The target was a putative RNase H-like HicB family nuclease from bacteria.

Target sequence: MRKHKFKVILEQDENDGGYTVTVPALPGCITEGDTIQEALENAQEAIRGYLEALQIQGRPLPEKDIQLFYGEVEVSL

Starting minibinder: MRELKRALRPLRKIVRAARLIREGKLEPTEEVHQEARRLLNQIIDVYENAPVKTIKLRQALSNGKLYFTLVKYRYEEWKKANQ

Modelled complex:
């Protein structure tokens, strides 16, 4: 079977370390981990469970990931 | 920020339970179903008591409800099979 990839965004917690993971193609899918590796492992399981829940609810599964771009803008305060 | 971490920890436990059920390593009994409900209630309490309802905190709540539904679905399948 061919594996399906999902892009993830990891954000490090400034106060106590660790990472929060969100999945752009799966609205609301969120998890965390204490290391990058743990966070990615937790994300893999969260994504699989998210997709399983969609199937049980009869909702469509995403057929492809989304395209992501990273940018910066400057603002004056 | 501390509210989000307090919500994500019980969320991760529900997600883990769903994985273990899928892998056949955890039987989705009434006790497992009730523990998932308790964990969801922890997430709800964190959300309701948070001074700021951030987008990520709302995502954690929505995701907790989704995974609870998955565990509940597996419990109901288990219950029918064991009647």
């Amino acid at each position: 079977m061919r594996k399906h990839k999902f892009k993830v965004i990891l954000e490090q917690d400034e106060n106590d370390g660790g990472y929060t993971v969100t999945v752009p193609a799966l609205p609301g899918c969120i998890t965390e981990g204490d290391t990058i590796q743990e966070a990615l492992e937790n994300a893999q399981e969260a994504i699989r469970g998210y997709l399983e829940a969609l199937q049980i609810q009869g909702r469509p599964l995403p057929e492809k990931d989304i395209q992501l771009f990273y940018g910066e803008v400057e603002v004056s305060l | 920020m501390r509210e989000l971490k307090r919500a994500l920890r019980p969320l991760r436990k529900i997600v883990r339970a769903a994985r273990l059920i899928r892998e056949g390593k955890l039987e989705p009994t009434e006790e497992v179903h009730q523990e998932a409900r308790r964990l969801l209630n922890q997430i709800i309490d964190v959300y309701e008591n948070a001074p700021v309802k951030t987008i990520k905190l709302r995502q954690a709540l929505s995701n907790g409800k989704l995974y609870f539904t998955l565990v509940k679905y597996r419990y109901e399948e288990w219950k029918k099979a064991n009647q």

All structures and binding changes described here were computed, and none was measured experimentally.

The first mutant, L66→V, shortened a leucine on the binder's third helix that rested against target Y50 and A53. Predicted affinity was lower, and no reliable binding pose emerged. Valine probably had too little reach for this hydrophobic patch.

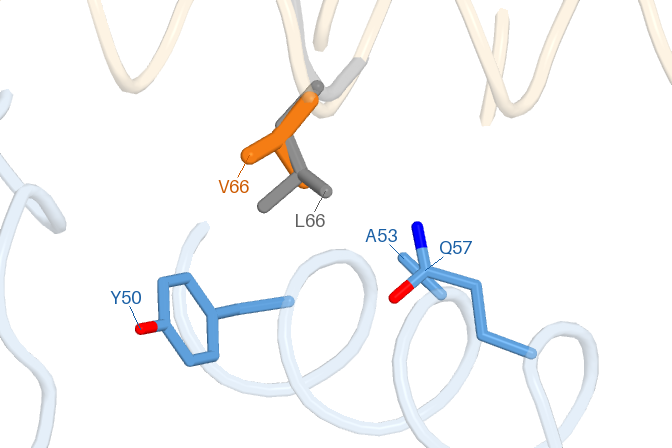
L66→V beside target Y50, A53 and Q57, with the old side chain gray, the new one orange and target residues blue. In every panel, a dashed line is a polar contact in that particular model; the text follows the consensus of the predictions, so the two can differ.

K56→W replaced a helix 3 lysine that formed a salt bridge with target E11 and lay against T20 and I30. The mutant underperformed in silico and could not be placed with confidence. Lost charge pairing, added bulk or both may have been responsible.

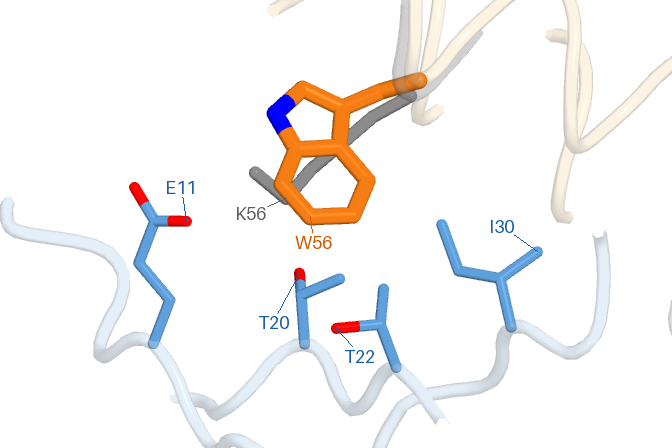
K56→W with target E11, T20, T22 and I30.

Farther along that helix, R74→L removed an arginine paired with target E52. The swap was predicted to be harmless but was not kept. Leucine made no lasting contact, while binder N63 gained a hydrogen bond to the backbone of target G28. The salt bridge appeared dispensable.

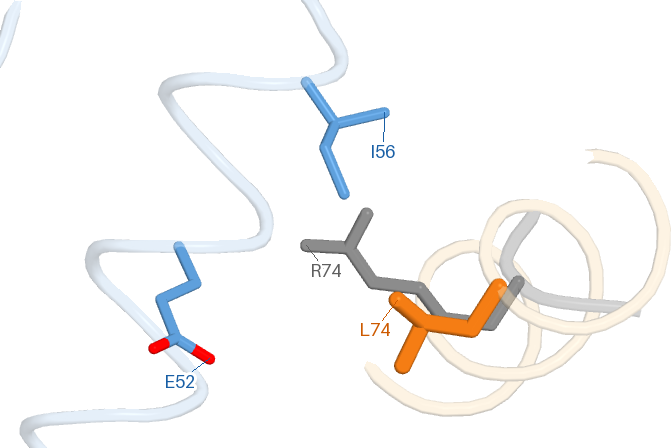
R74→L near target E52 and I56.

Y73→I altered the neighboring tyrosine, which leaned on target I56. It came out behind in the prediction, with no dependable pose. The long aromatic side chain may have covered I56 in a way that isoleucine could not.

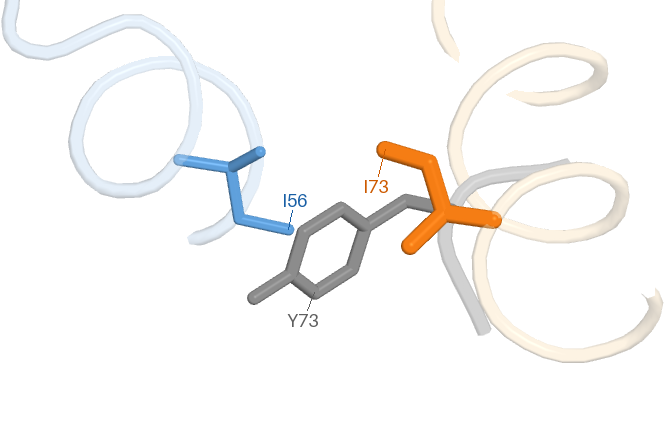
Y73→I opposite target I56.

L8→F/K56→L changed both a helix 1 leucine touching target I30 and E32 and the lysine paired with target E11. Together the swaps were predicted to impair binding, and the pose became uncertain. Neither was tested alone, although both mutants lacking K56 fit a need for its salt bridge.

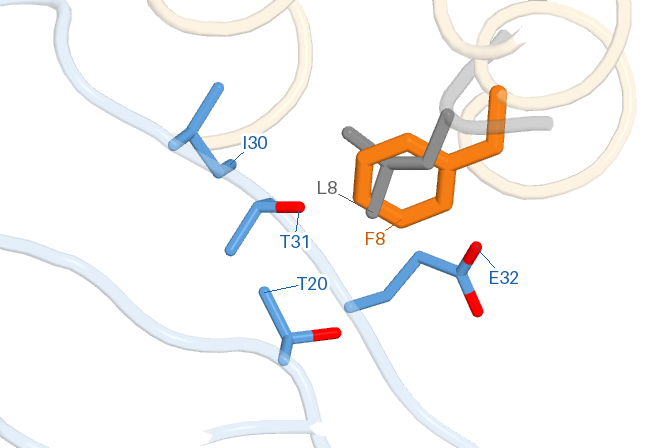
L8→F among target T20, I30, T31 and E32.

T69→D put an acid on helix 3 where threonine had only grazed target Q57. Predicted affinity was much higher, and this mutant became the current lead. Aspartate also only grazed Q57, but binder N63 moved its hydrogen bond from the backbone of target I30 to that of G28, and binder Y67 shifted its packing from target A46 to Y50. The contacts did not clearly explain so large a gain.

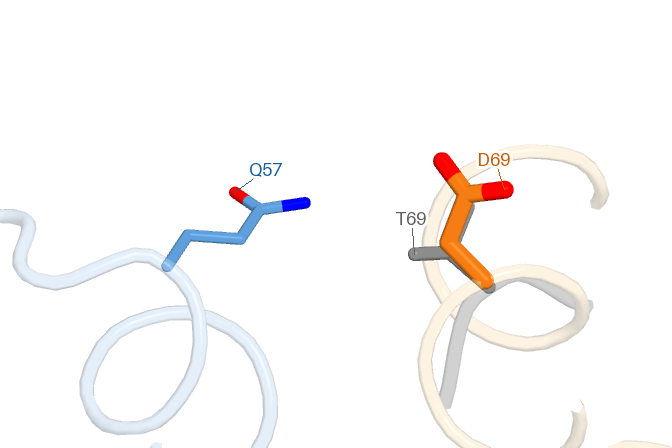
T69→D next to target Q57.

On helix 1, R9→N neutralized an arginine at the fringe of target E32. The mutant came out behind the current lead in the prediction. Asparagine remained just as peripheral, and binder Y67 regained its packing against target A46. Arginine may have attracted the acidic surface from a distance.

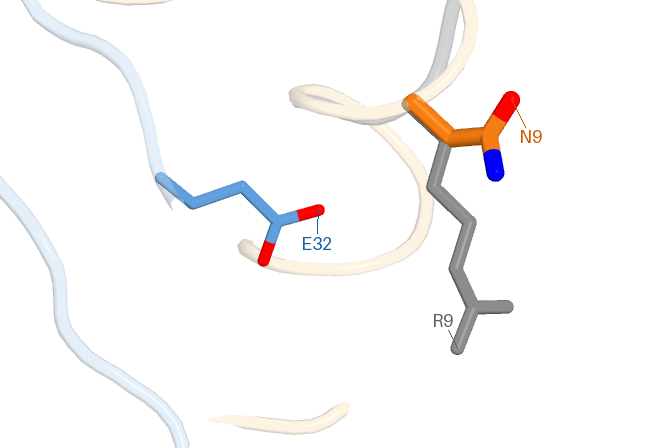
R9→N near target E32.

R19→H/L66→K replaced a helix 1 arginine salt-bridged to target E45 and the leucine against target Y50 and A53. The pair was predicted to be harmful. Histidine still touched E45, but the salt bridge passed to binder R16. Lysine kept the leucine's partners, while binder Y67 and L70 lost packing against target Y50 and I56, respectively. Charge on a hydrophobic patch was a plausible cost, though the swaps were not separated.

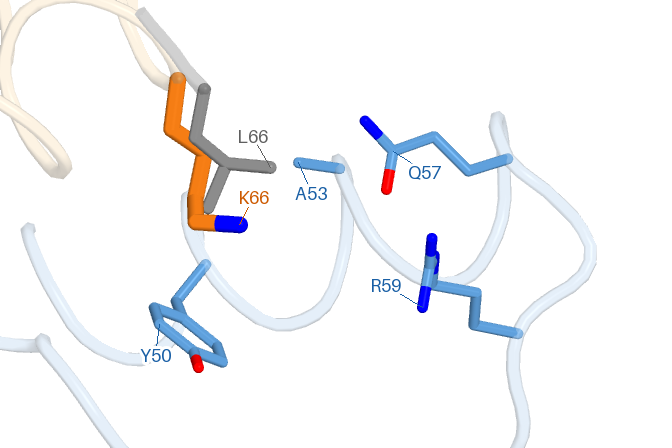
L66→K with target Y50, A53, Q57 and R59.

R12→Y exchanged a helix 1 arginine that formed salt bridges with target E32 and E38 and touched N42. Predicted affinity was much lower. Tyrosine hydrogen-bonded to N42, but this neutral contact was probably a poor substitute for a positive charge between the glutamates.

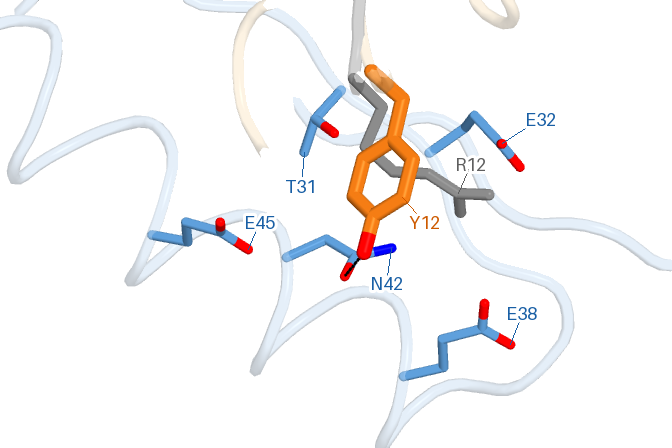
R12→Y amid target T31, E32, E38, N42 and E45.

Q59→M/R74→Y changed a helix 3 glutamine lying on target G28 and the arginine paired with target E52. The mutant drew level in the prediction and was not carried forward. Methionine spread across target T22, G28 and I30, and tyrosine hydrogen-bonded to E52. Either both swaps mattered little or their effects canceled.

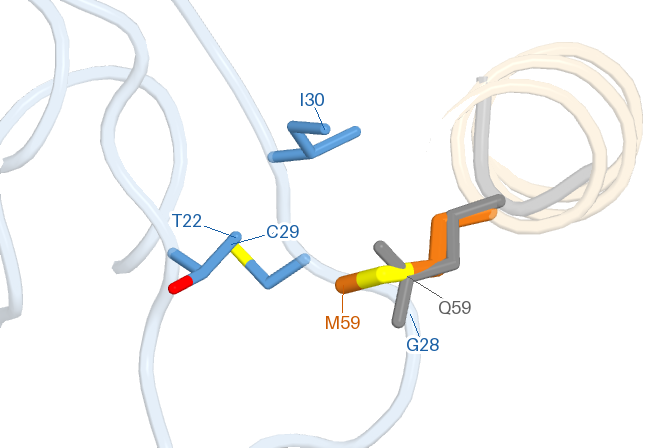
Q59→M over target T22, G28, C29 and I30.

M1→S/Q59→F combined a swap at the binder's N-terminus, which had no stable target contact in the current lead, with another replacement of the glutamine on target G28. This mutant outperformed the current lead in silico, and both swaps were kept. Serine found no lasting partner, whereas phenylalanine covered target G28 and I30. A flat ring suits the surface that glycine leaves exposed, but its contribution was not isolated.

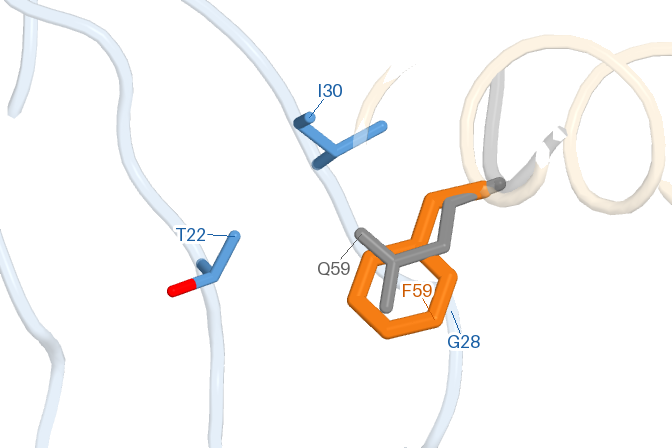
Q59→F over target T22, G28 and I30.

L66→E introduced an acid in place of the leucine on target Y50 and A53. It was predicted to impair binding severely, and no convincing pose remained. Taken with the valine and lysine mutants, this suggested that the site needed a side chain both nonpolar and long enough.

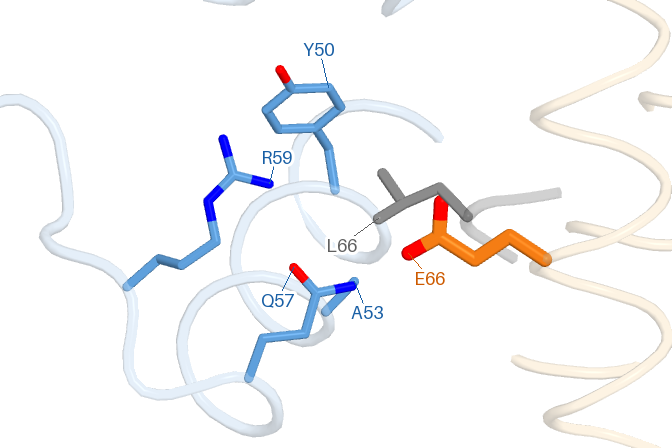
L66→E facing target Y50, A53, Q57 and R59.

R9→D revisited the arginine that skirted target E32. Predicted affinity was lower. Aspartate brought its negative charge close to that glutamate, inviting repulsion. Because neutral asparagine had also fallen behind, loss of the positive charge was the likely common cause.

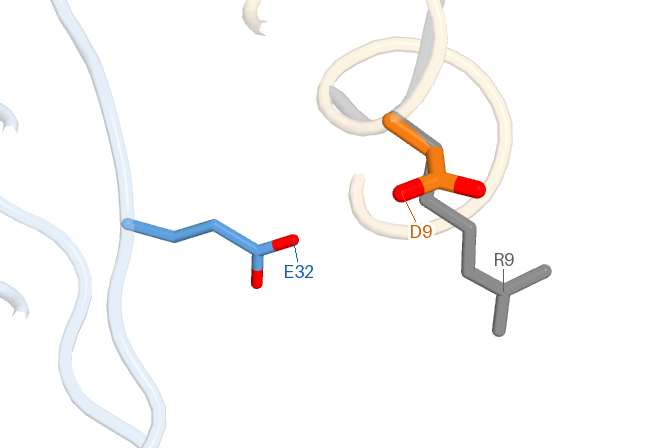
R9→D near target E32.

N63→G removed a helix 3 side chain that by then only brushed target G28, C29, I30 and Y50. The mutant came out far ahead in the prediction and became the current lead. Glycine itself scarcely met G28, but binder L11, F59 and Y67 gained packing against target I30, P27 and A46, respectively, although Y67 lost its hydrogen bond to the backbone of target Y50. Removing bulk probably let the surfaces fit more closely.

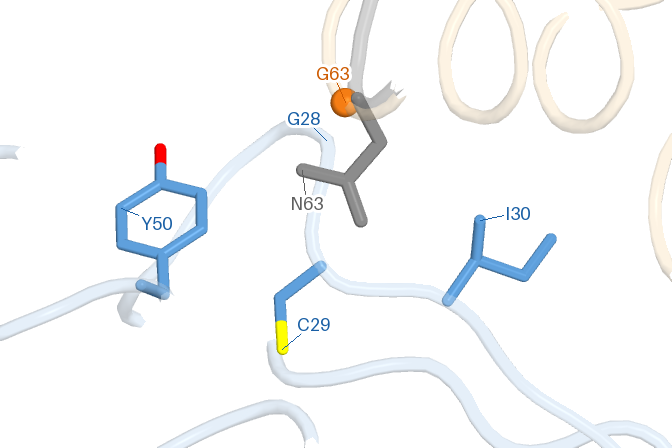
N63→G opposite target G28, C29, I30 and Y50.

G63→S added a small side chain to that glycine at the edge of target G28. Predicted affinity was essentially unchanged, so glycine stayed. Serine hydrogen-bonded to the G28 backbone, and binder F59 traded target P27 for T22. Small size, more than glycine itself, seemed to be what mattered.

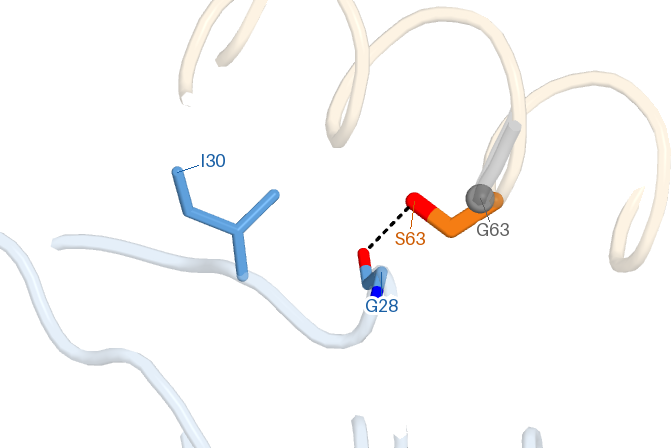
G63→S beside target G28 and I30.

L8→K/R74→A replaced the leucine on target I30 and E32 and the arginine paired with target E52. The mutant underperformed badly in silico. Lysine formed salt bridges with target D13 and E32 and a hydrogen bond to T20, but left I30, which binder L4 now touched. Alanine had no persistent contact. Since R74 had been replaceable before, suspicion fell on the lysine, whose polar bonds may not have repaid the cost of shedding water and losing hydrophobic packing. Neither swap was tested alone.

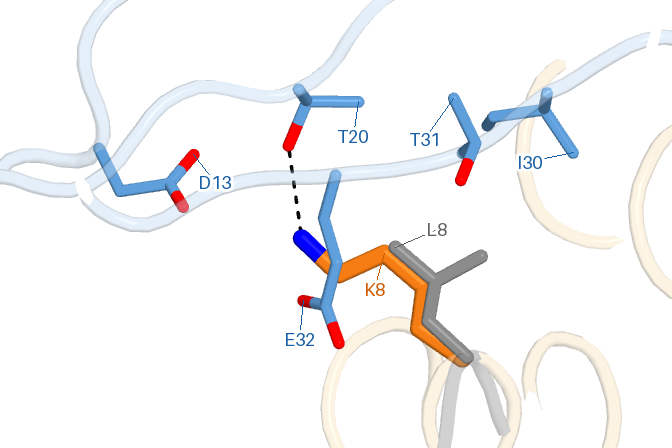
L8→K among target D13, T20, I30, T31 and E32.

The best design overall carried M1→S/Q59→F/N63→G/T69→D. Its interface was modeled with confidence, and its predicted affinity was much higher than that of the start.

Final sequence: SRELKRALRPLRKIVRAARLIREGKLEPTEEVHQEARRLLNQIIDVYENAPVKTIKLRFALSGGKLYFDLVKYRYEEWKKANQ

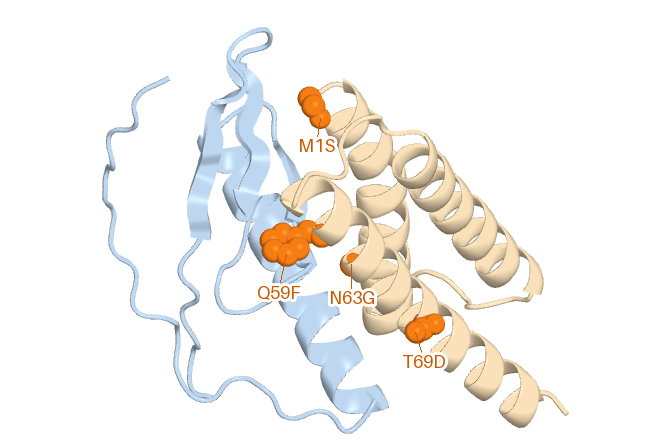
The final complex, with the target pale blue, the binder pale orange and side chains that differ from the start as orange spheres.

Against this target, the predictions favored a closely fitted nonpolar center on binder helices 1 and 3. Binder L8, L11 and F59 gathered around target I30, while V15, L66, Y67, L70 and Y73 covered the target helix from E45 to I56. Among the residues tried, position 66 did best with leucine and position 73 with tyrosine. The largest gains came from a very small residue at 63, where glycine and serine both served, and from aspartate at 69, whose role remained unexplained.

Around that center, the predictions favored positive charges facing the target's acids: binder R12 toward E32 and E38 above all, R9 near E32, and probably K56 toward E11. Position 74 was more tolerant. The changes to avoid were removing the positive charge at 9 or 12, shortening or charging residue 66, restoring bulk at 63, and probably exchanging hydrophobic packing at 8 for extra polar bonds.